# Side-chain changes in a nanobody modelled against bacterial thymidylate kinase

A helix-borne lysine, offering both a positive charge and a long hydrocarbon stem, marked the site on bacterial thymidylate kinase where the starting nanobody sat. All structures and binding effects described here were predicted by computation, and none was measured.

Target: MKKARFITLEGIDGCGKSTQAKLLAARFKAAGSAVLFTREPGGTSLAESLRSVILNPRLKIHPLAELFLYEASRAQHTAEVIRPALAKGKIVVSDRFTDATTAYQGYGRKIPIQIVERLNQTATGGLKPDLTLLLNVSQKFILYRTRERTKDRMEKEKGAFQRRVKAGYRAIARREPARVKTVNGEGTISEVAERIWQAVHA

Starting nanobody: QVQLVESGGGLVQAGGSLRLSCAASRSGLKLLDVGWYRQAPGKQRELVADIFSDGITIYADSVKGRFTIARDNAKNTAYLQMNSLKPEDTAVYYCNADSIDKERKNLWGQGTQVTVSS

Predicted starting complex, target first:
């Protein structure tokens, strides 16, 4: 495949992936491509409402309910936004997708991976990214960068949870090395953006 | 038909300031991420600044420290404050955003000219 059309960015909270996903989409637009930038959870009217619930730090959400909320957001987003954009020949750049749920709900919350992957398959009808850029940063880098920011419900989780999530992303990258490319996420915004661009065109 | 409407462009001398506004033509629309792009004659359209619905901002290197993007979610409007303008900032400036109503649509404005004279 000469060019990836469905590209996702992944990584632990605070790694800079949202910024980098938007910059990647902007760079494709500048090069003349039709591009959709989007994010999960979110991206549709329903999914943005679900995002508000999912990330609300005042809520105590059981892990299985959390999984279903993420998958509901994904089902709507995939059907309403992602698949139609791909069908129109657009490049889709998404800030998170199914790998995030495998990492966070599967490894982080310890929901059996087989269950999470079955739900991901159901929610998306089997849609997979052509390329996933996994931003790798140290926890020390994350803690320093986000020390001043109000944290959402997922960001408030303890270090053991975050270490399981990082291990989950590593496992996904090892299992699917053709799809998942790990990129050093430390450095200036421009340095990281260039590494991402090189990985997209490698 | 929903459109993004830019305003605030014009002619200004180098060192001057302009404030661009971008608003949806229909009230009640929810805009996700809002971005400003510019295109100078003979060049490709480039990202200038972007603001995410959660308030995170991105700036092109060429405008960092001089331009500030902000949004007013109650008015569904984004603003680009352009300070210390240079002749190389001369371009047509376009607003781009996704709207959410019953379905998600990507919208471009028609553009507003910014001309910076030396």
């Amino acid at each position: 495949m000469k060019k990836a059309r469905f590209i996702t960015l992944e990584g632990i909270d605070g790694c800079g992936k949202s910024t980098q996903a938007k910059l990647l989409a902007a760079r494709f637009k500048a090069a003349g491509s039709a591009v959709l930038f989007t994010r999960e959870p979110g991206g549709t009217s329903l999914a943005e409402s679900l995002r508000s619930v999912i990330l609300n730090p005042r809520l105590k959400i059981h892990p299985l309910a959390e999984l279903f909320l993420y998958e509901a957001s994904r089902a709507q987003h995939t059907a309403e936004v992602i698949r139609p954009a791909l069908a129109k020949g657009k490049i889709v750049v998404s800030d998170r997708f199914t790998d995030a749920t495998t990492a966070y709900q599967g490894y982080g919350r310890k929901i059996p991976i087989q269950i999470v992957e079955r739900l991901n398959q159901t929610a998306t009808g089997g849609l997979k990214p052509d390329l996933t850029l996994l931003l790798n940063v140290s926890q020390k880098f994350i803690l320093y960068r986000t020390r001043e920011r109000t944290k959402d419900r997922m960001e408030k989780e303890k270090g053991a949870f975050q270490r399981r999530v990082k291990a989950g992303y590593r496992a996904i990258a090892r299992r699917e090395p053709a799809r998942v490319k790990t990129v050093n996420g430390e450095g200036t915004i421009s340095e990281v953006a260039e590494r991402i661009w090189q990985a997209v065109h490698a | 038909q929903v459109q993004l409407v830019e305003s605030g462009g014009g002619l200004v001398q180098a060192g001057g300031s302009l404030r661009l506004s971008c608003a949806a033509s229909r009230s009640g629309l929810k805009l996700l991420d809002v971005g400003w792009y510019r295109q100078a004659p003979g060049k490709q359209r480039e990202l200038v600044a972007d603001i995410f619905s959660d308030g995170i901002t991105i700036y092109a290197d060429s405008v960092k420290g001089r331009f500030t993007i902000a949004r007013d979610n109650a008015k569904n409007t984004a603003y680009l404050q352009m300070n210390s303008l240079k002749p190389e900032d001369t371009a047509v400036y376009y607003c781009n955003a996704d709207s959410i109503d019953k379905e998600r649509k990507n919208l471009w404005g028609q553009g507003t000219q910014v001309t910076v004279s030396s």

Residues are numbered sequentially along each chain, without an antibody numbering scheme. That lysine, target K22, initially formed salt bridges with binder D33 and D50 and lay against binder F52 and I58. All mutations were in the binder, and each trial was compared with the best design up to that point, called the working design.

## Trial 1. F52W

F52, in CDR2, rested against target helix residues S18 and K22. Replacing it with tryptophan was predicted to be helpful, and the variant became the working design. W52 lay against target F37 and R39, suggesting that the larger ring reached an aromatic partner on the neighboring strand.

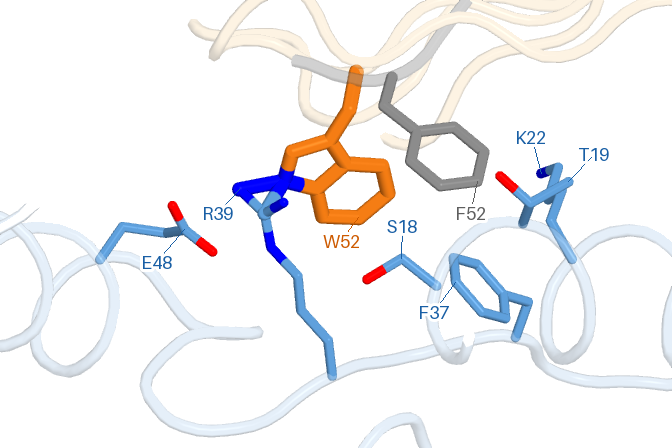
F52W near target S18, K22, F37 and R39, with the old side chain gray, the new one orange and target residues blue. Throughout, dashed lines are the polar contacts of just the one model drawn; the text counts only contacts that most of the models share.

## Trial 2. S53T and D98Y

S53 in CDR2 only grazed target R39 and E48, and D98 in CDR3 was similarly marginal at target L36 and F37. The predicted effect of S53T with D98Y was strongly negative, and both were discarded. The variant had no reliable placement on the target. Added bulk may have caused crowding, but neither mutation was tested alone.

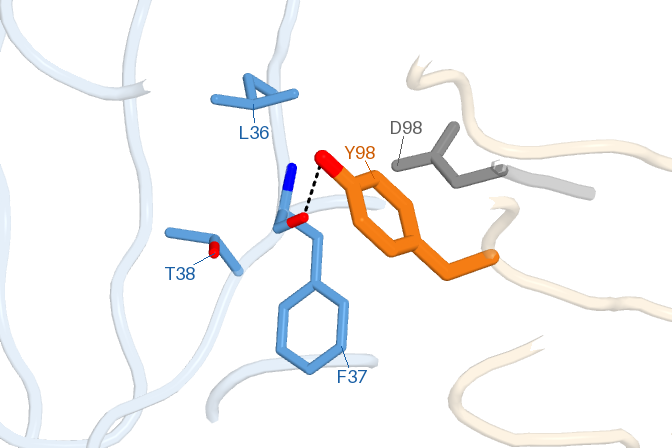
D98Y beside target L36, F37 and T38.

## Trial 3. S53D, I100L and R104Y

S53 again offered little contact, while I100 in CDR3 touched target E48. R104, also in CDR3, hydrogen-bonded to target T38 and the backbone of F37 and G43, and leaned on V81. With S53D, I100L and R104Y together, predicted affinity was higher, and all three entered the working design.

D53 formed a salt bridge with target R39, L100 met G43, T44 and E48, and Y104 found no consistent partner. The binder also shifted: its D33 and D54 gained salt bridges with target K29 and K22, respectively, and its Y37 reached target A30. The binder–target pairs L32–E48, D50–K22 and W52–R39 were lost. Better charge pairing plausibly contributed, although no single mutation could be credited.

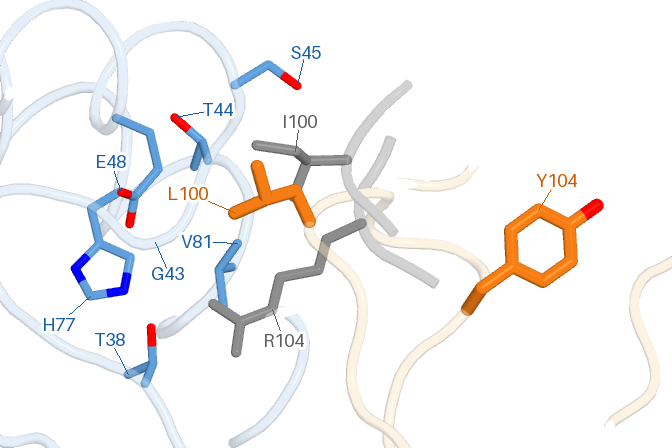
I100L and R104Y among target T38, G43, T44, E48 and V81.

## Trial 4. D53Y, D98N and K105R

D53 and D98 now formed salt bridges with target R39 and K29, respectively, and K105 in CDR3 lay against L36. The combination of D53Y, D98N and K105R was predicted to be very harmful and was not kept. No dependable complex emerged. Removing both negative charges opposite basic residues was a possible cause, inseparable here from the change at 105.

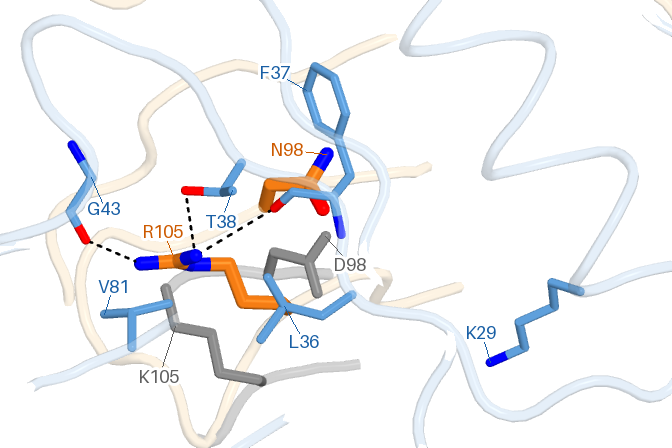
K105R and D98N with target K29, L36 and F37.

## Trial 5. W52S and I56F

W52 contacted target K22 and F37, and its CDR2 neighbor I56 also touched K22. A variant carrying W52S and I56F was predicted to bind much more weakly, so the working design stood. Its position on the target was uncertain. Serine probably could not replace the ring's broad surface, and phenylalanine may have fitted poorly at 56.

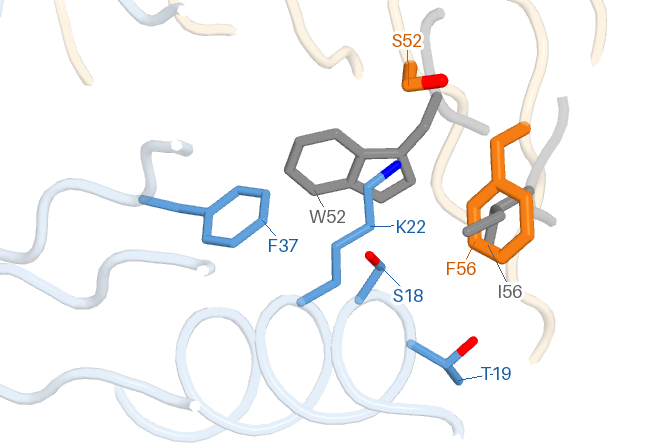
I56F and W52S near target S18, T19, K22 and F37.

## Trial 6. I58Y and L100Y

I58 in CDR2 sat against target helix residues K22 and L23, while L100 met G43, T44 and E48. Predicted affinity was far lower with tyrosine at both positions, and the pair was set aside. The binding arrangement could not be established. One of the rings may have been hard to accommodate, but this trial could not show which.

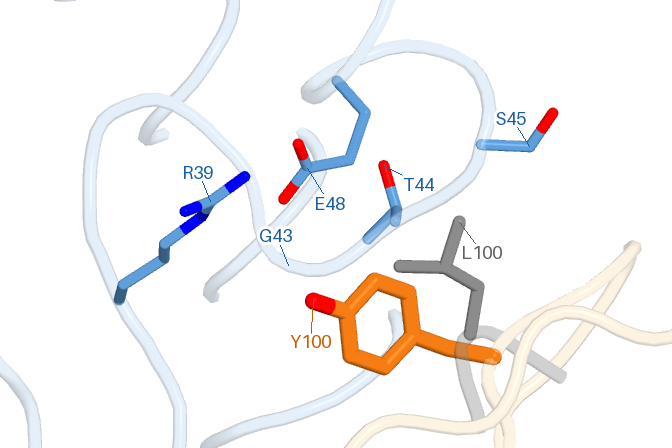
L100Y near target G43, T44 and E48.

## Trial 7. W52F and I56L

W52F restored the original ring at the contact with target K22 and F37, and I56L changed the branching of a side chain touching K22. These conservative mutations had a strongly negative predicted effect and were dropped. Both new residues kept the same partners, so the contacts did not explain the loss. A preference for tryptophan would agree with trial 1, although that comparison preceded the binder's shift.

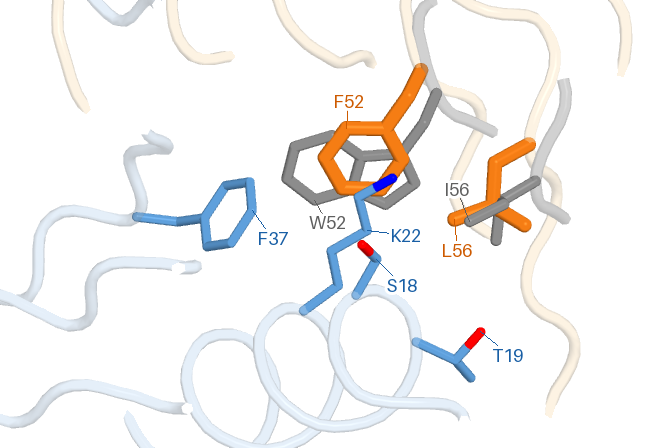
W52F and I56L beside target S18, T19, K22 and F37.

## Trial 8. D98Q and L100Y

D98 was paired with target K29, and L100 lay against G43, T44 and E48. With D98Q and L100Y, the nanobody was predicted to bind much more tightly, and this became the working design.

Q98 gave up the salt bridge, instead resting on target L36 and hydrogen-bonding to the F37 backbone. Y100 hydrogen-bonded to target E80. Elsewhere, binder E103 gained a salt bridge with target K88, and binder Y104 took over from K105 at target L36 while bonding to the G43 backbone. Glutamine is longer than aspartate and can donate hydrogen bonds, which may have helped seat CDR3 along the strand, although the gain belonged to the pair. Since L100Y was tolerated here, I58Y became the likelier problem in trial 6.

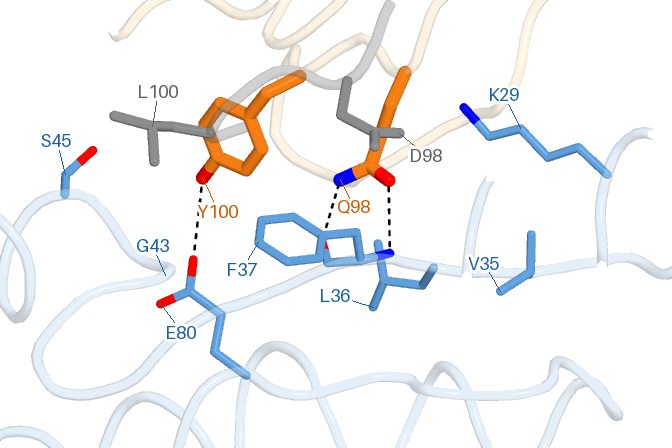
D98Q and L100Y with target K29, L36, F37, G43 and E80.

## Trial 9. D54E, I58V and Y104N

D54 in CDR2 formed a salt bridge with target K22, and I58 touched K22 and L23. Y104 covered target L36 and V81, bonded to the G43 backbone, and used its own backbone to bond to K90. The predicted effect of D54E, I58V and Y104N was severely negative, and none was retained. The modelled complex was unreliable. Shrinking two residues probably sacrificed nonpolar contact, while the longer acid may have altered the salt bridge's geometry.

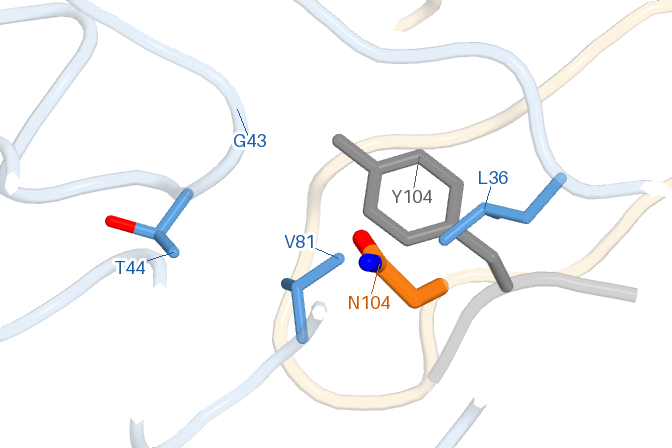
Y104N near target L36, G43, T44 and V81.

## Trial 10. I58V and Y100R

I58 spanned target K22 and L23, and Y100 bonded to E80. Combining I58V with Y100R was predicted to be very harmful, leaving the working design unchanged. V58, one carbon smaller, retained only L23, and R100 made no lasting contact despite carrying a charge complementary to E80. Either loss could have mattered.

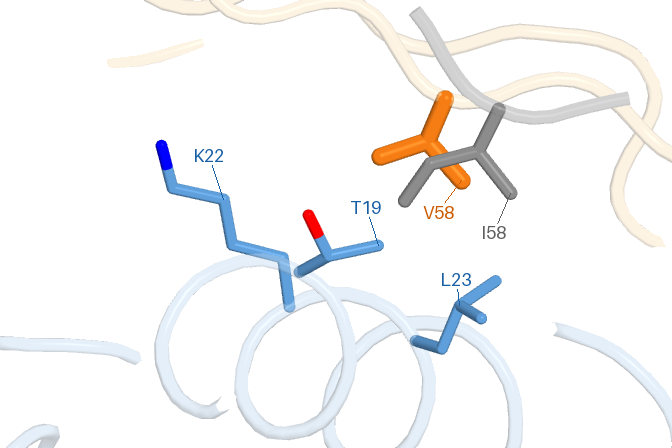
I58V beside target T19, K22 and L23.

## Trial 11. I56L and D101S

I56 touched target K22, whereas D101 in CDR3 had no regular partner. The I56L and D101S variant had much lower predicted affinity and was rejected. L56 still touched K22 and S101 remained unengaged, but binder I58 lost its K22 contact. Leucine's recurrence from trial 7 suggested a shape preference at 56, without excluding an effect of D101S.

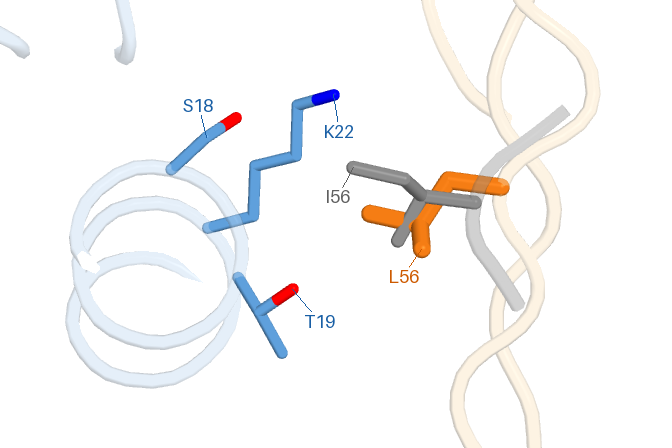
I56L near target S18, T19 and K22.

## Trial 12. D54W and Q98A

D54 paired with target K22, while Q98 engaged L36 and the F37 backbone. Introducing D54W and Q98A gave a design predicted to bind far more weakly, and it was not pursued. No trustworthy orientation was found. Tryptophan cannot form a salt bridge and alanine has no side-chain hydrogen-bonding group, so both loops may have lost an anchor.

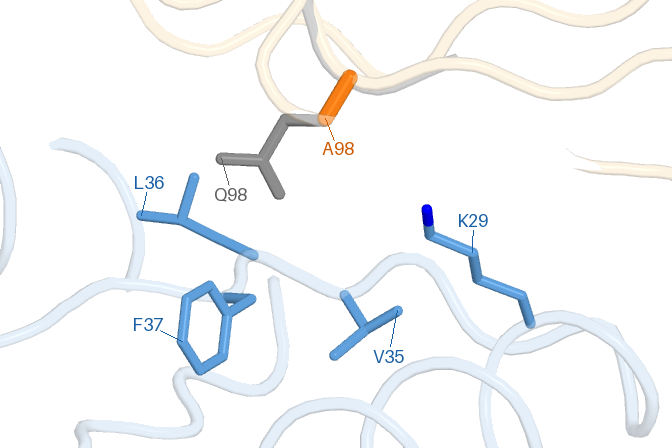
Q98A, with the variant overlaid on the earlier design's pose, near target K29, V35, L36 and F37.

## Trial 13. I58Q and Y100K

I58 supplied nonpolar contact with target K22 and L23, and Y100 supplied the bond to E80. I58Q with Y100K was predicted to be highly harmful, and neither was carried forward. The binder's placement was unresolved. A polar amide may have suited L23 poorly, and, as in trial 10, a positive charge at 100 did not rescue a change at 58.

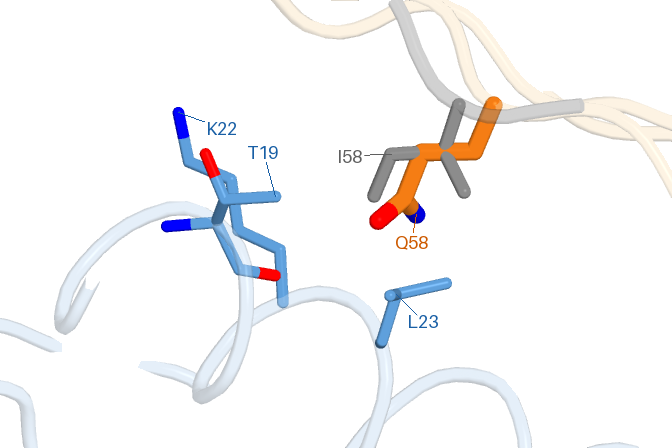
I58Q beside target T19, K22 and L23.

## Trial 14. I56W

I56, lying against target K22, was changed to tryptophan alone. Predicted affinity was much lower, so isoleucine stayed. W56 still touched K22, and binder framework residue R45 gained contact with target A30, which left the decline unexplained by contacts. With the phenylalanine and leucine variants, this suggested that shape mattered more at 56 than hydrophobic size.

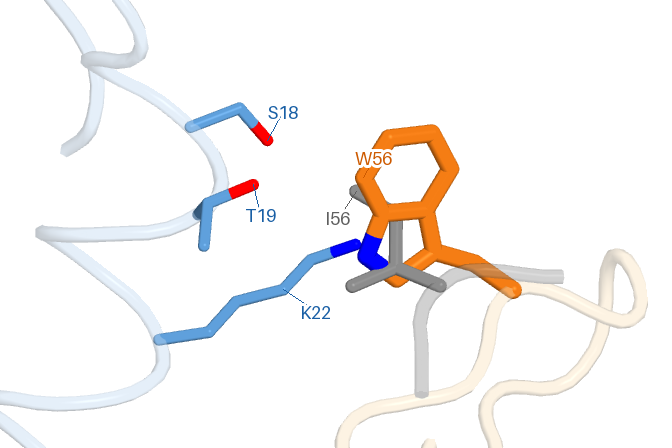
I56W near target S18, T19 and K22.

## Trial 15. D54N and N106D

D54 formed its salt bridge with target K22, and N106 in CDR3 hydrogen-bonded to K29 and the V35 backbone. Exchanging acid and amide through D54N and N106D had a large negative predicted effect, and both were discarded. No convincing docking arrangement remained. N54 lacked the charge for K22, and D106 lacked the amide donor that may have served the V35 backbone.

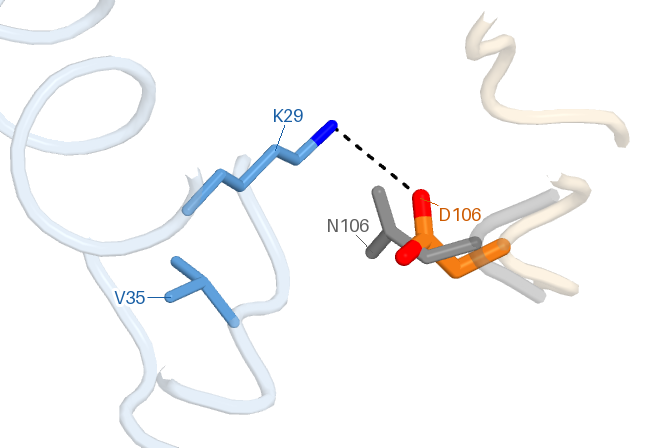
N106D beside target K29 and V35.

## The resulting design and the preferences of the site

The best design came from trial 8 and differed from the start by F52W, S53D, D98Q, I100Y and R104Y. It was predicted to bind much more tightly than the starting nanobody, with a confidently modelled interface.

Final nanobody: QVQLVESGGGLVQAGGSLRLSCAASRSGLKLLDVGWYRQAPGKQRELVADIWDDGITIYADSVKGRFTIARDNAKNTAYLQMNSLKPEDTAVYYCNAQSYDKEYKNLWGQGTQVTVSS

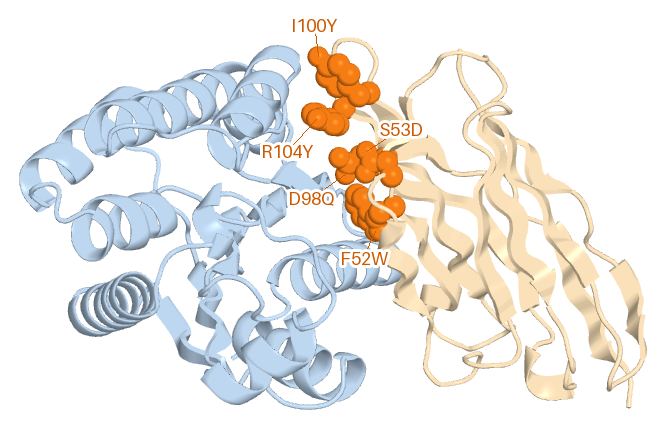
The final complex, with the target pale blue, the binder pale orange and side chains differing from the start shown as orange spheres.

The predictions favored surrounding the target's helix lysines with both charge and nonpolar surface. Target K22 was met by binder D54, W52, I56 and I58, with W52 also reaching F37 and I58 reaching L23. Target K29 took a salt bridge from binder D33, hydrogen bonds from N96 and N106, and aromatic contact from framework Y37 and W108. Binder D53 was retained, but its R39 salt bridge was not part of the final interface.

Along the target's V35–F37 strand, the favored design placed amides at binder 98 and 106 to bond with the backbone. Binder Y104 covered target L36 and V81, Y100 bonded to E80, and E103 paired with K88.

The predictions argued against shrinking the ring at 52, enlarging or rebranching I56, replacing D54, I58 or Y104, and putting a basic residue at 100. Only F52W and I56W were tested singly, so the other preferences remained inferences from combined mutations.